The starting design is a 92-residue helical minibinder modelled against a bacterial AraC-type arabinose-binding/dimerisation domain-containing protein.

Target sequence: MIRCIHLTTGADGESHFTEGQIDLPAGERGDSISSVAGARSISFRETSGGGSFDWHDAPEHQLVLTLSGTLEFETRSGARFQLNPGDVLWAEDTAGGGHRWRLLGTDPWRRAYVILSPDARVPFVPTQGNTHAN

Starting binder sequence: SLEEEYLRELQRKLEKLGRELERDVEEVPREQARIYRETFREVQRLVREGKLQEAAEVVSREYAKQFRAGGKSKAGKRLKEIAKEVMLRVQQ

This is the structural model for those sequences.
């Protein structure tokens, strides 16, 4: 399983997020492969301990692949989520009130940013974590 | 160096965006126009000094204030474009 958080701007102009995962249909011999999403570029970054970034929007429709470190993200409502090594952030809150983040602990945040093509289809499956719909 | 070329490219983009911002602020209140101009000048200073994260935070903070105040002016949109250009070169 590859955990994924989908971060969007809602109709209220504020960032919201949805817990989920990358859709990995079962393949042969324990191999699972997602559908392909088009990308324009990839870059890698490292932020050492104590790093943070105040309120901002995602600059592009992108994936953020966390290779090390633990990040806490916050939206304007006060809702928070953490990204751990191996987690994916699918960020498209490209307008609105935005989000902010801070690096927790002493491990540096090492990550890749994948800027998606305009027609990309991210293979995301939201977590159905409600007891009513069951 | 590649770092120097990178900063020069950002500075050129900011010069263009700054000229557009000067036109865009003509339609907003005088005090707001002053704030946008001061914000942009501070961004340019920080970029010239290589302080790209600080520049991104300065402009993002001001854009966020205007967005939350309900401003949807051309000047506010321009400030967001400035933030995007700086932020693509820093952290996301």
């Amino acid at each position: 399983m590859i955990r994924c958080i989908h971060l969007t701007t809602g109709a209220d102009g504020e960032s919201h997020f949805t817990e989920g995962q990358i859709d990995l249909p079962a393949g042969e011999r324990g191999d699972s492969i997602s559908s392909v999403a088009g990308a324009r570029s990839i870059s890698f970054r490292e932020t050492s301990g104590g790093g943070s970034f105040d309120w901002h929007d995602a600059p592009e429709h992108q994936l953020v692949l966390t290779l090390s470190g633990t990040l806490e993200f916050e939206t304007r409502s006060g809702a928070r989520f953490q990204l751990n090594p191996g987690d994916v952030l699918w960020a498209e809150d490209t307008a609105g009130g935005g989000h902010r983040w801070r690096l927790l602990g002493t491990d540096p945040w090492r990550r890749a940013y994948v800027i998606l093509s305009p027609d990309a289809r991210v293979p995301f499956v939201p977590t159905q974590g409600n007891t009513h719909a069951n | 160096s590649l770092e120097e070329e990178y900063l020069r490219e950002l500075q050129r983009k900011l010069e263009k965006l700054g000229r557009e911002l000067e036109r865009d602020v003509e339609e907003v209140p005088r005090e707001q126009a002053r704030i946008y101009r001061e914000t942009f000048r501070e961004v340019q200073r920080l970029v010239r000094e290589g302080k790209l994260q600080e520049a991104a935070e300065v402009v993002s903070r001001e854009y966020a204030k205007q967005f939350r105040a309900g401003g949807k002016s051309k000047a506010g949109k321009r400030l967001k474009e400035i933030a995007k250009e700086v932020m693509l070169r820093v952290q996301q």

The binder lays helices 3 and 4 across a surface made mostly of loops. On helix 3, Ala56 and Glu57 rest on target Phe53, Phe67 covers target Gly13, Gly96 and Gly97, and Arg68 pairs with target Glu14. On helix 4, Lys80 reaches target Thr94 and Ala95, Lys84 pairs with target Glu60, and Met87 and Leu88 meet target Pro59.

All structures and outcomes here are computed, and none is measured. Each mutant is compared with the parent sequence, the best design up to that point. Residues belong to the binder unless marked as the target's.

## Phe67→Tyr

With Phe67→Tyr on helix 3, the mutant ranks about level with the parent sequence. The ring still covers target Gly13 and Gly96 but leaves Gly97, while Glu57 picks up target Asp54. The added hydroxyl finds no hydrogen-bond partner on the target, and Phe67 stays.

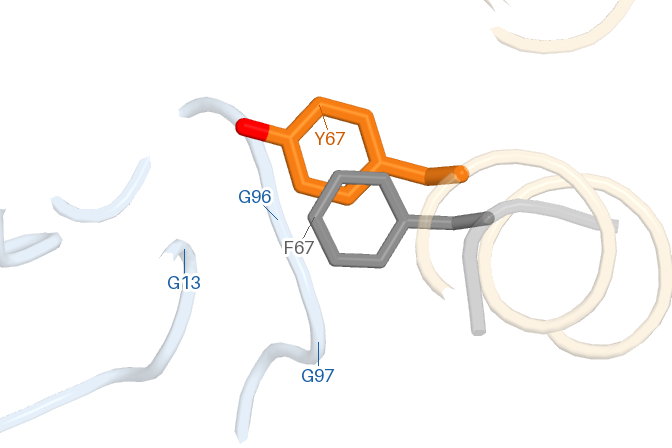
Phe67→Tyr beside target Gly13, Gly96 and Gly97, with the old side chain gray, the new one orange and target residues blue. Dashes in these pictures mark polar contacts in a single prediction; the description keeps to bonds found in a majority of the models.

## Leu88→Phe

Leu88→Phe, on helix 4, is predicted to bind worse. Leucine lies against target Pro59 and Glu60, whereas the mutant has no reliable placement. A rigid ring may be too bulky here, though there are no contacts to confirm it.

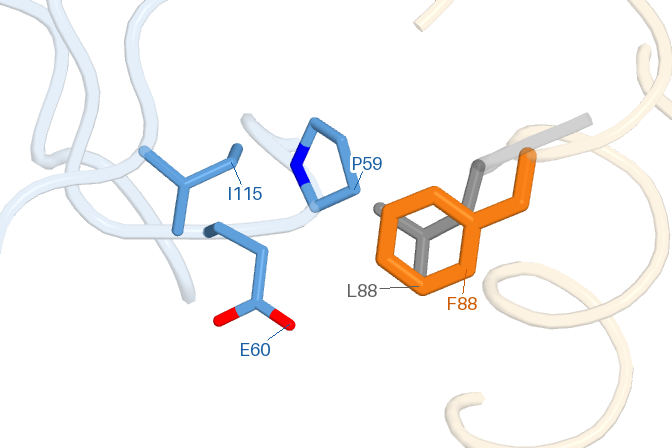
Leu88→Phe with target Pro59, Glu60 and Ile115.

## Lys80→Phe

The helix 4 edit Lys80→Phe leaves predicted binding essentially unchanged. Lysine hydrogen-bonds to the backbone of target Thr94 and packs against target Ala95; phenylalanine only grazes target Asp57, Ala58 and Thr94. Gln53 and Ala56 lose their contacts, while Gln92 gains a backbone hydrogen bond with target Trp101. The edit is not kept.

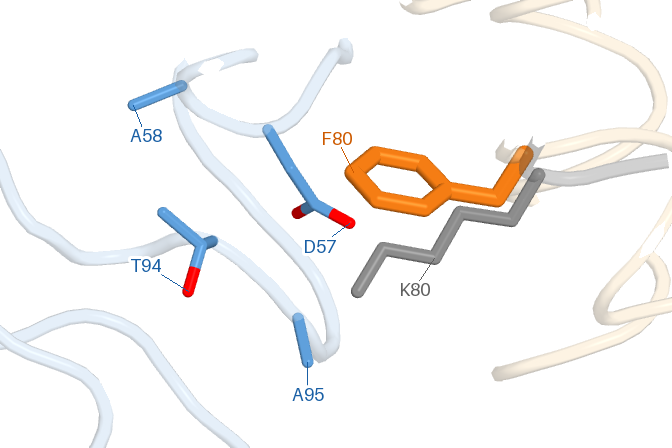
Lys80→Phe with target Asp57, Ala58, Thr94 and Ala95.

## Ser60→Gln

Ser60→Gln, on helix 3, ranks much the same as the parent sequence. Either side chain rests on target His56. Gln53 and Val90 gain packing on target Phe53, but Phe67 slips off target Gly97, and serine is retained.

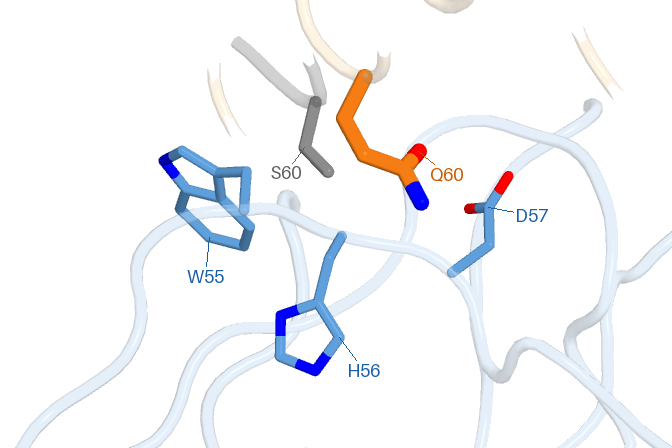
Ser60→Gln with target Trp55, His56 and Asp57.

## Ala64→Lys and Val90→Glu

Together, Ala64→Lys on helix 3 and Val90→Glu on helix 4 rank far worse. In the parent sequence, Ala64 just brushes target Arg76 and the Val90 backbone hydrogen-bonds to target Arg45. The mutant cannot be placed with confidence. Lysine beside arginine could be repulsive, but either edit might be responsible.

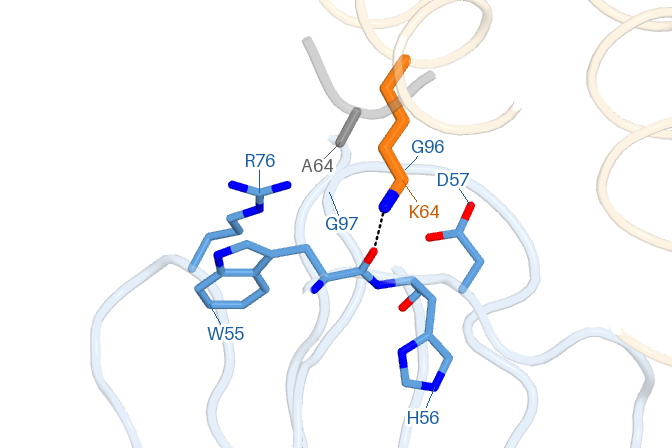
Ala64→Lys with target Trp55, Asp57, Arg76 and Gly96.

## Ala64→Gln

Ala64→Gln alone is predicted to bind better and enters the parent sequence. Where alanine hardly reaches the target, glutamine packs on target Trp55 and hydrogen-bonds to target Asp57 and Arg76. A neutral amide can both donate and accept, which plausibly suits a spot between opposite charges. The gain comes despite lost contacts at Gln53, Ala56 and Ser60.

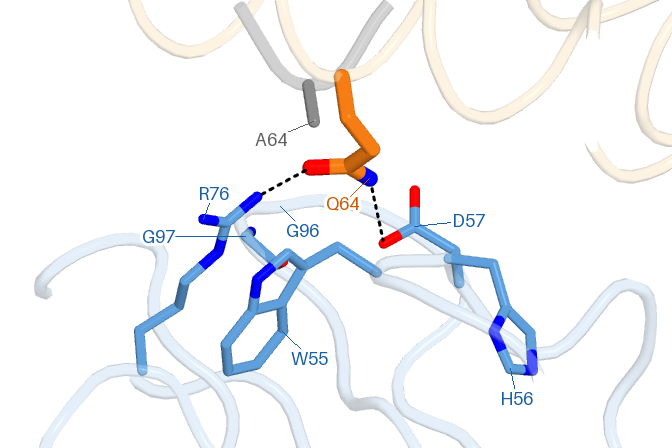
Ala64→Gln with target Trp55, Asp57, Arg76 and Gly96.

## Leu88→Ala

Leu88→Ala ranks worse than the updated parent sequence. Leucine's packing on target Pro59 and Glu60 gives way to no consistent contact, and a new backbone hydrogen bond between Arg89 and target Arg45 does not compensate. With phenylalanine also disfavored, the position seems to need leucine's intermediate size.

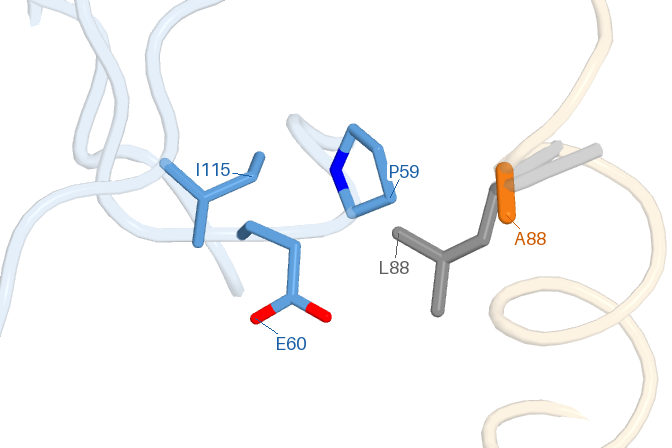
Leu88→Ala with target Pro59, Glu60 and Ile115.

## Glu57→Gln

Predicted binding holds about steady with Glu57→Gln on helix 3. Both residues lie against target Phe53, suggesting that the side chain's body matters more than its charge. Ala56 regains target Phe53 and Arg61 forms a salt bridge with target Asp54, to no net benefit, so Glu57 remains.

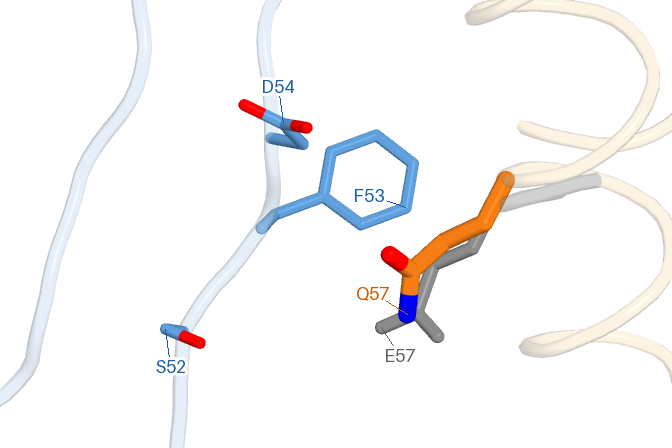
Glu57→Gln with target Ser52, Phe53 and Asp54.

## Ser60→Gln alongside Gln64

Made in the parent sequence that carries Gln64, Ser60→Gln ranks worse. Serine here only skims target Phe53, Trp55 and His56, while glutamine packs on target His56. The contacts do not explain the decline. Glutamines a helical turn apart may compete for room, which would account for the same edit being neutral beside Ala64.

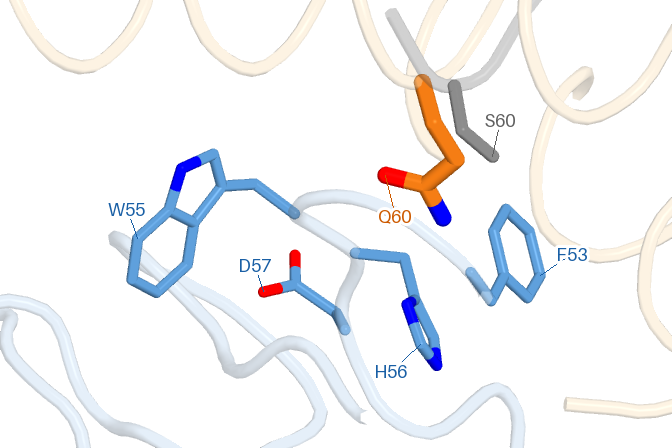
Ser60→Gln with target Phe53, Trp55, His56 and Asp57.

## Lys80→Leu

Lys80→Leu is predicted to bind far better and is carried forward. Leucine gives up lysine's hydrogen bond to the target Thr94 backbone and packs on target Asp57 as well as Ala95. Lys84 leaves its salt bridge with target Glu60 to take over the Thr94 bond, and Tyr63 gains a hydrogen bond to the target Gly96 backbone.

A compact nonpolar side chain probably seats the helix better against these loops. Hydrophobicity alone seems insufficient, since phenylalanine, tried in an earlier parent sequence, scarcely engaged them and brought no gain.

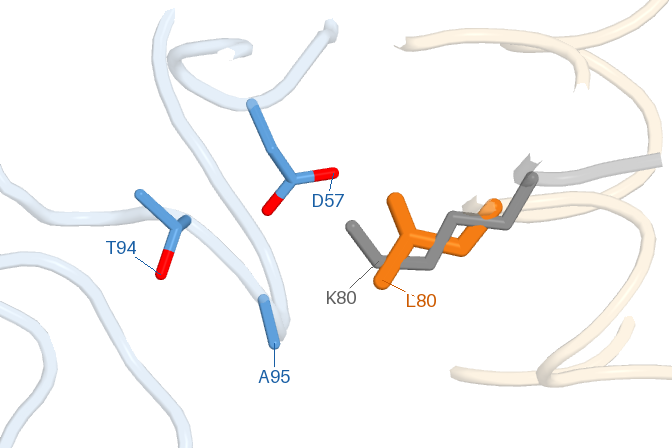
Lys80→Leu with target Asp57, Thr94 and Ala95.

## Arg89→Tyr

Arg89→Tyr, on helix 4, makes no appreciable difference to the ranking. Arginine only grazes target Arg45, and tyrosine has no lasting contact. The Val90 backbone loses its bond to that same target residue. Position 89 looks peripheral, and arginine stays.

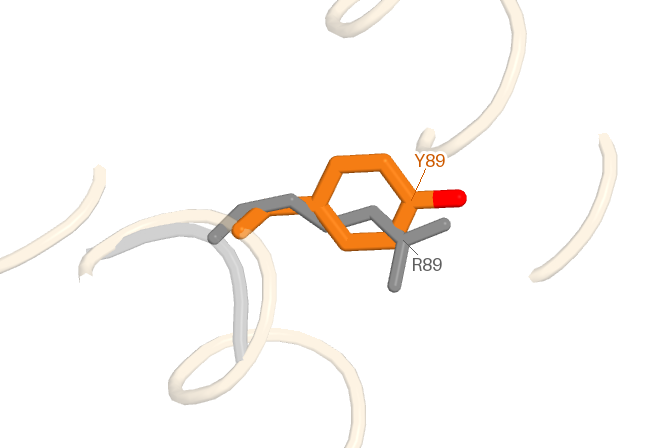
Arg89→Tyr, with no target residue near enough to be drawn.

## Gln64→Trp and Met87→Thr

The mutant combining Gln64→Trp on helix 3 with Met87→Thr on helix 4 ranks better and becomes the parent sequence. Gln64 had been hydrogen-bonding to target Asp57, Arg76 and the Gly96 backbone. Tryptophan instead packs on target Arg76, Gly96 and Gly97, where the absence of glycine side chains may let a flat ring lie close. Threonine keeps methionine's contacts with target Phe53 and Pro59 but not His56.

Gln53 and Ala56 return to target Phe53, and Gln53 regains its bond to the target Ser52 backbone. Phe67 leaves target Gly97, and Arg68 loses both its salt bridge with target Glu14 and its unfavorable closeness to target Arg76. Neither edit is tested alone, so the credit belongs to the pair.

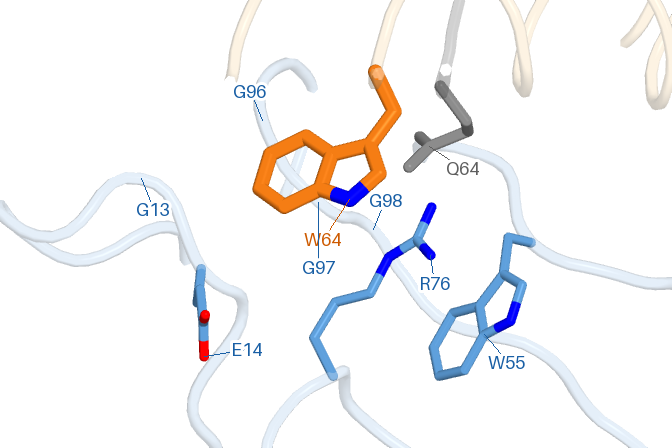
Gln64→Trp with target Trp55, Arg76, Gly96 and Gly97.

## Leu88→Ser

Binding is predicted to be worse with Leu88→Ser. Both leucine and serine touch target Pro59, so the list of contacts does not explain it. A small polar side chain presumably covers the proline ring less well, in keeping with the alanine result.

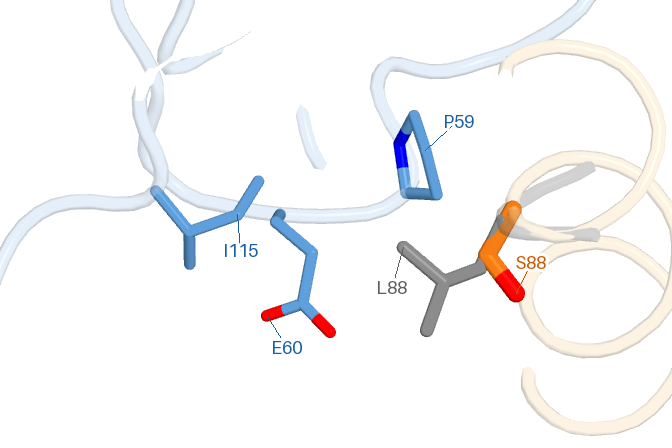
Leu88→Ser with target Pro59, Glu60 and Ile115.

## Ala56→Met and Leu80→Lys

Pairing Ala56→Met on helix 3 with Leu80→Lys gives a mutant that ranks far worse. Methionine extends alanine's contact with target Phe53 to target His56, while Glu57 loses its hold on target Phe53 and Asp54. Lysine drops leucine's packing on target Ala95, forms a salt bridge with target Asp57 and reclaims the target Thr94 backbone, and Lys84 returns to target Glu60.

This undoes much of the earlier rearrangement around Leu80, making lysine the likelier cause despite the new salt bridges. Methionine may also contribute.

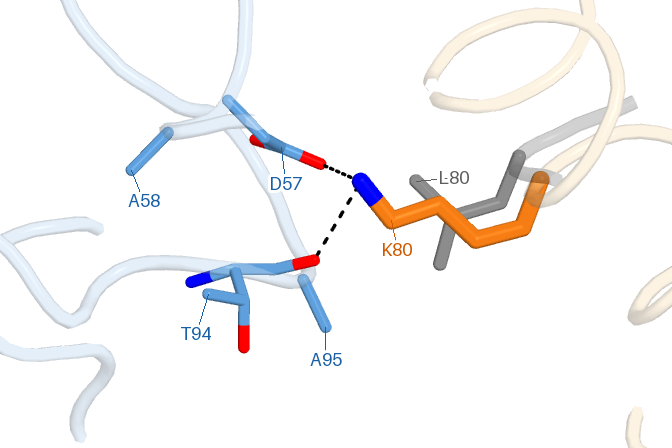
Leu80→Lys with target Asp57, Ala58, Thr94 and Ala95.

## Gln53→Leu and Thr87→Asp

Gln53→Leu on helix 3, made with Thr87→Asp, is predicted to bind far worse. No dependable binding arrangement emerges. Leucine cannot make glutamine's side-chain hydrogen bond to the target Ser52 backbone, and aspartate puts a charge where threonine packs on target Phe53 and Pro59. Either could be costly, and this mutant cannot separate them.

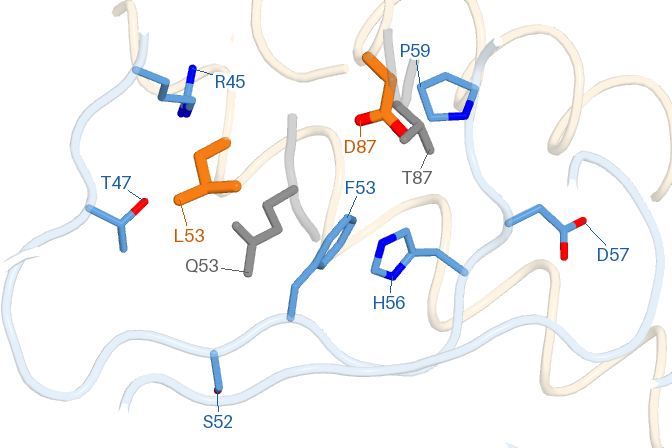
Thr87→Asp and Gln53→Leu with target Ser52, Phe53, His56 and Pro59.

## Gln53→Trp

On its own, Gln53→Trp ranks worse. The indole keeps contact with target Phe53 and reaches target Trp101, but the bond to the target Ser52 backbone disappears and Phe67 lifts off target Gly96. The extra aromatic packing apparently does not repay these losses.

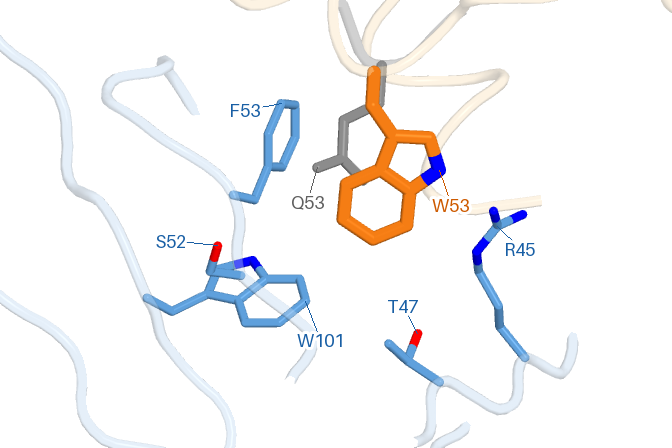
Gln53→Trp with target Ser52, Phe53 and Trp101.

## Gln53→Glu

The Gln53→Glu mutant is predicted to bind worse. Glutamate forms a salt bridge with target Arg45, abandoning both target Phe53 and the target Ser52 backbone. It is nearly glutamine's shape but cannot donate a hydrogen bond when charged, which suggests that the amide matters here. Gln53 is retained.

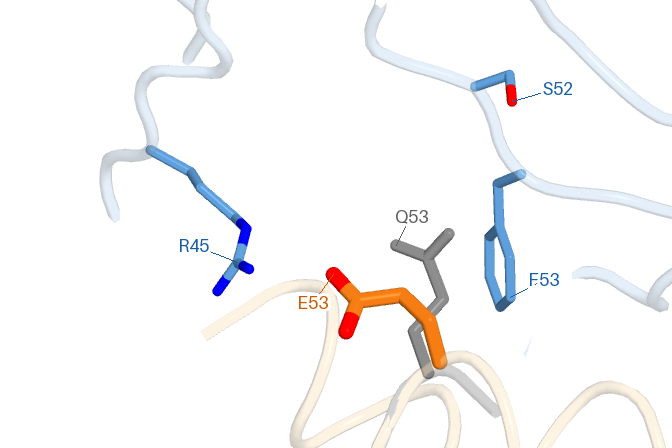
Gln53→Glu with target Arg45, Ser52 and Phe53.

## The resulting design

The best design is the one produced by Gln64→Trp with Met87→Thr. Relative to the start it carries Ala64→Trp, Lys80→Leu and Met87→Thr, ranks far better and has a confidently predicted interface.

Final binder sequence: SLEEEYLRELQRKLEKLGRELERDVEEVPREQARIYRETFREVQRLVREGKLQEAAEVVSREYWKQFRAGGKSKAGKRLLEIAKEVTLRVQQ

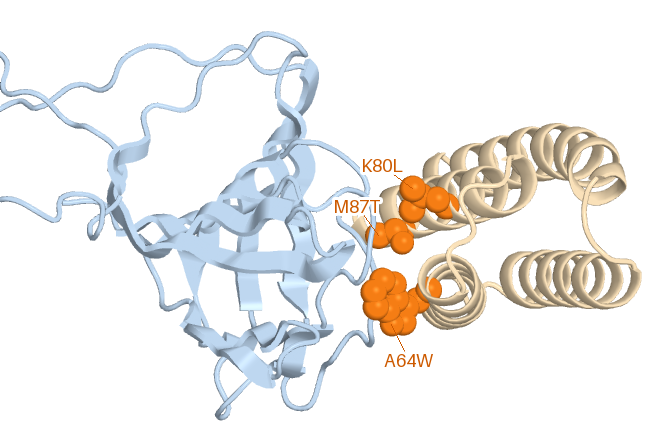
The whole final complex, with the target pale blue, the binder pale orange and side chains that differ from the start as orange spheres.

## What the target wants

On helix 4, the predictions favor mid-sized nonpolar side chains: Leu80 against target Asp57 and Ala95, and Leu88 against target Pro59. Leu80 gives the largest predicted gain from a single edit, with Lys84 supplying the bond to the target Thr94 backbone. Uncharged Thr87 sits on target Phe53 and Pro59, and the Val90 backbone and Gln91 add hydrogen bonds to target Arg45 and Gln62 respectively.

On helix 3, they favor a substantial neutral residue at 64, either glutamine or, together with Thr87, tryptophan. Tyr63, Trp64 and Phe67 form an aromatic cover around target Gly96. Gln53, Ala56 and Glu57 gather on target Phe53, with glutamine preferred at 53 and a small residue safer at 60. The edits tried at 57, 67 and 89 change little.

The predictions argue against phenylalanine, alanine or serine at 88, tryptophan or glutamate at 53, and lysine in place of Leu80. Lys64, Glu90, Asp87, Leu53 and Met56 are suspect, but appear only in paired edits. A new salt bridge is no guarantee of better predicted binding on this surface, where the favored designs rely on close packing and hydrogen bonds to the loop backbones.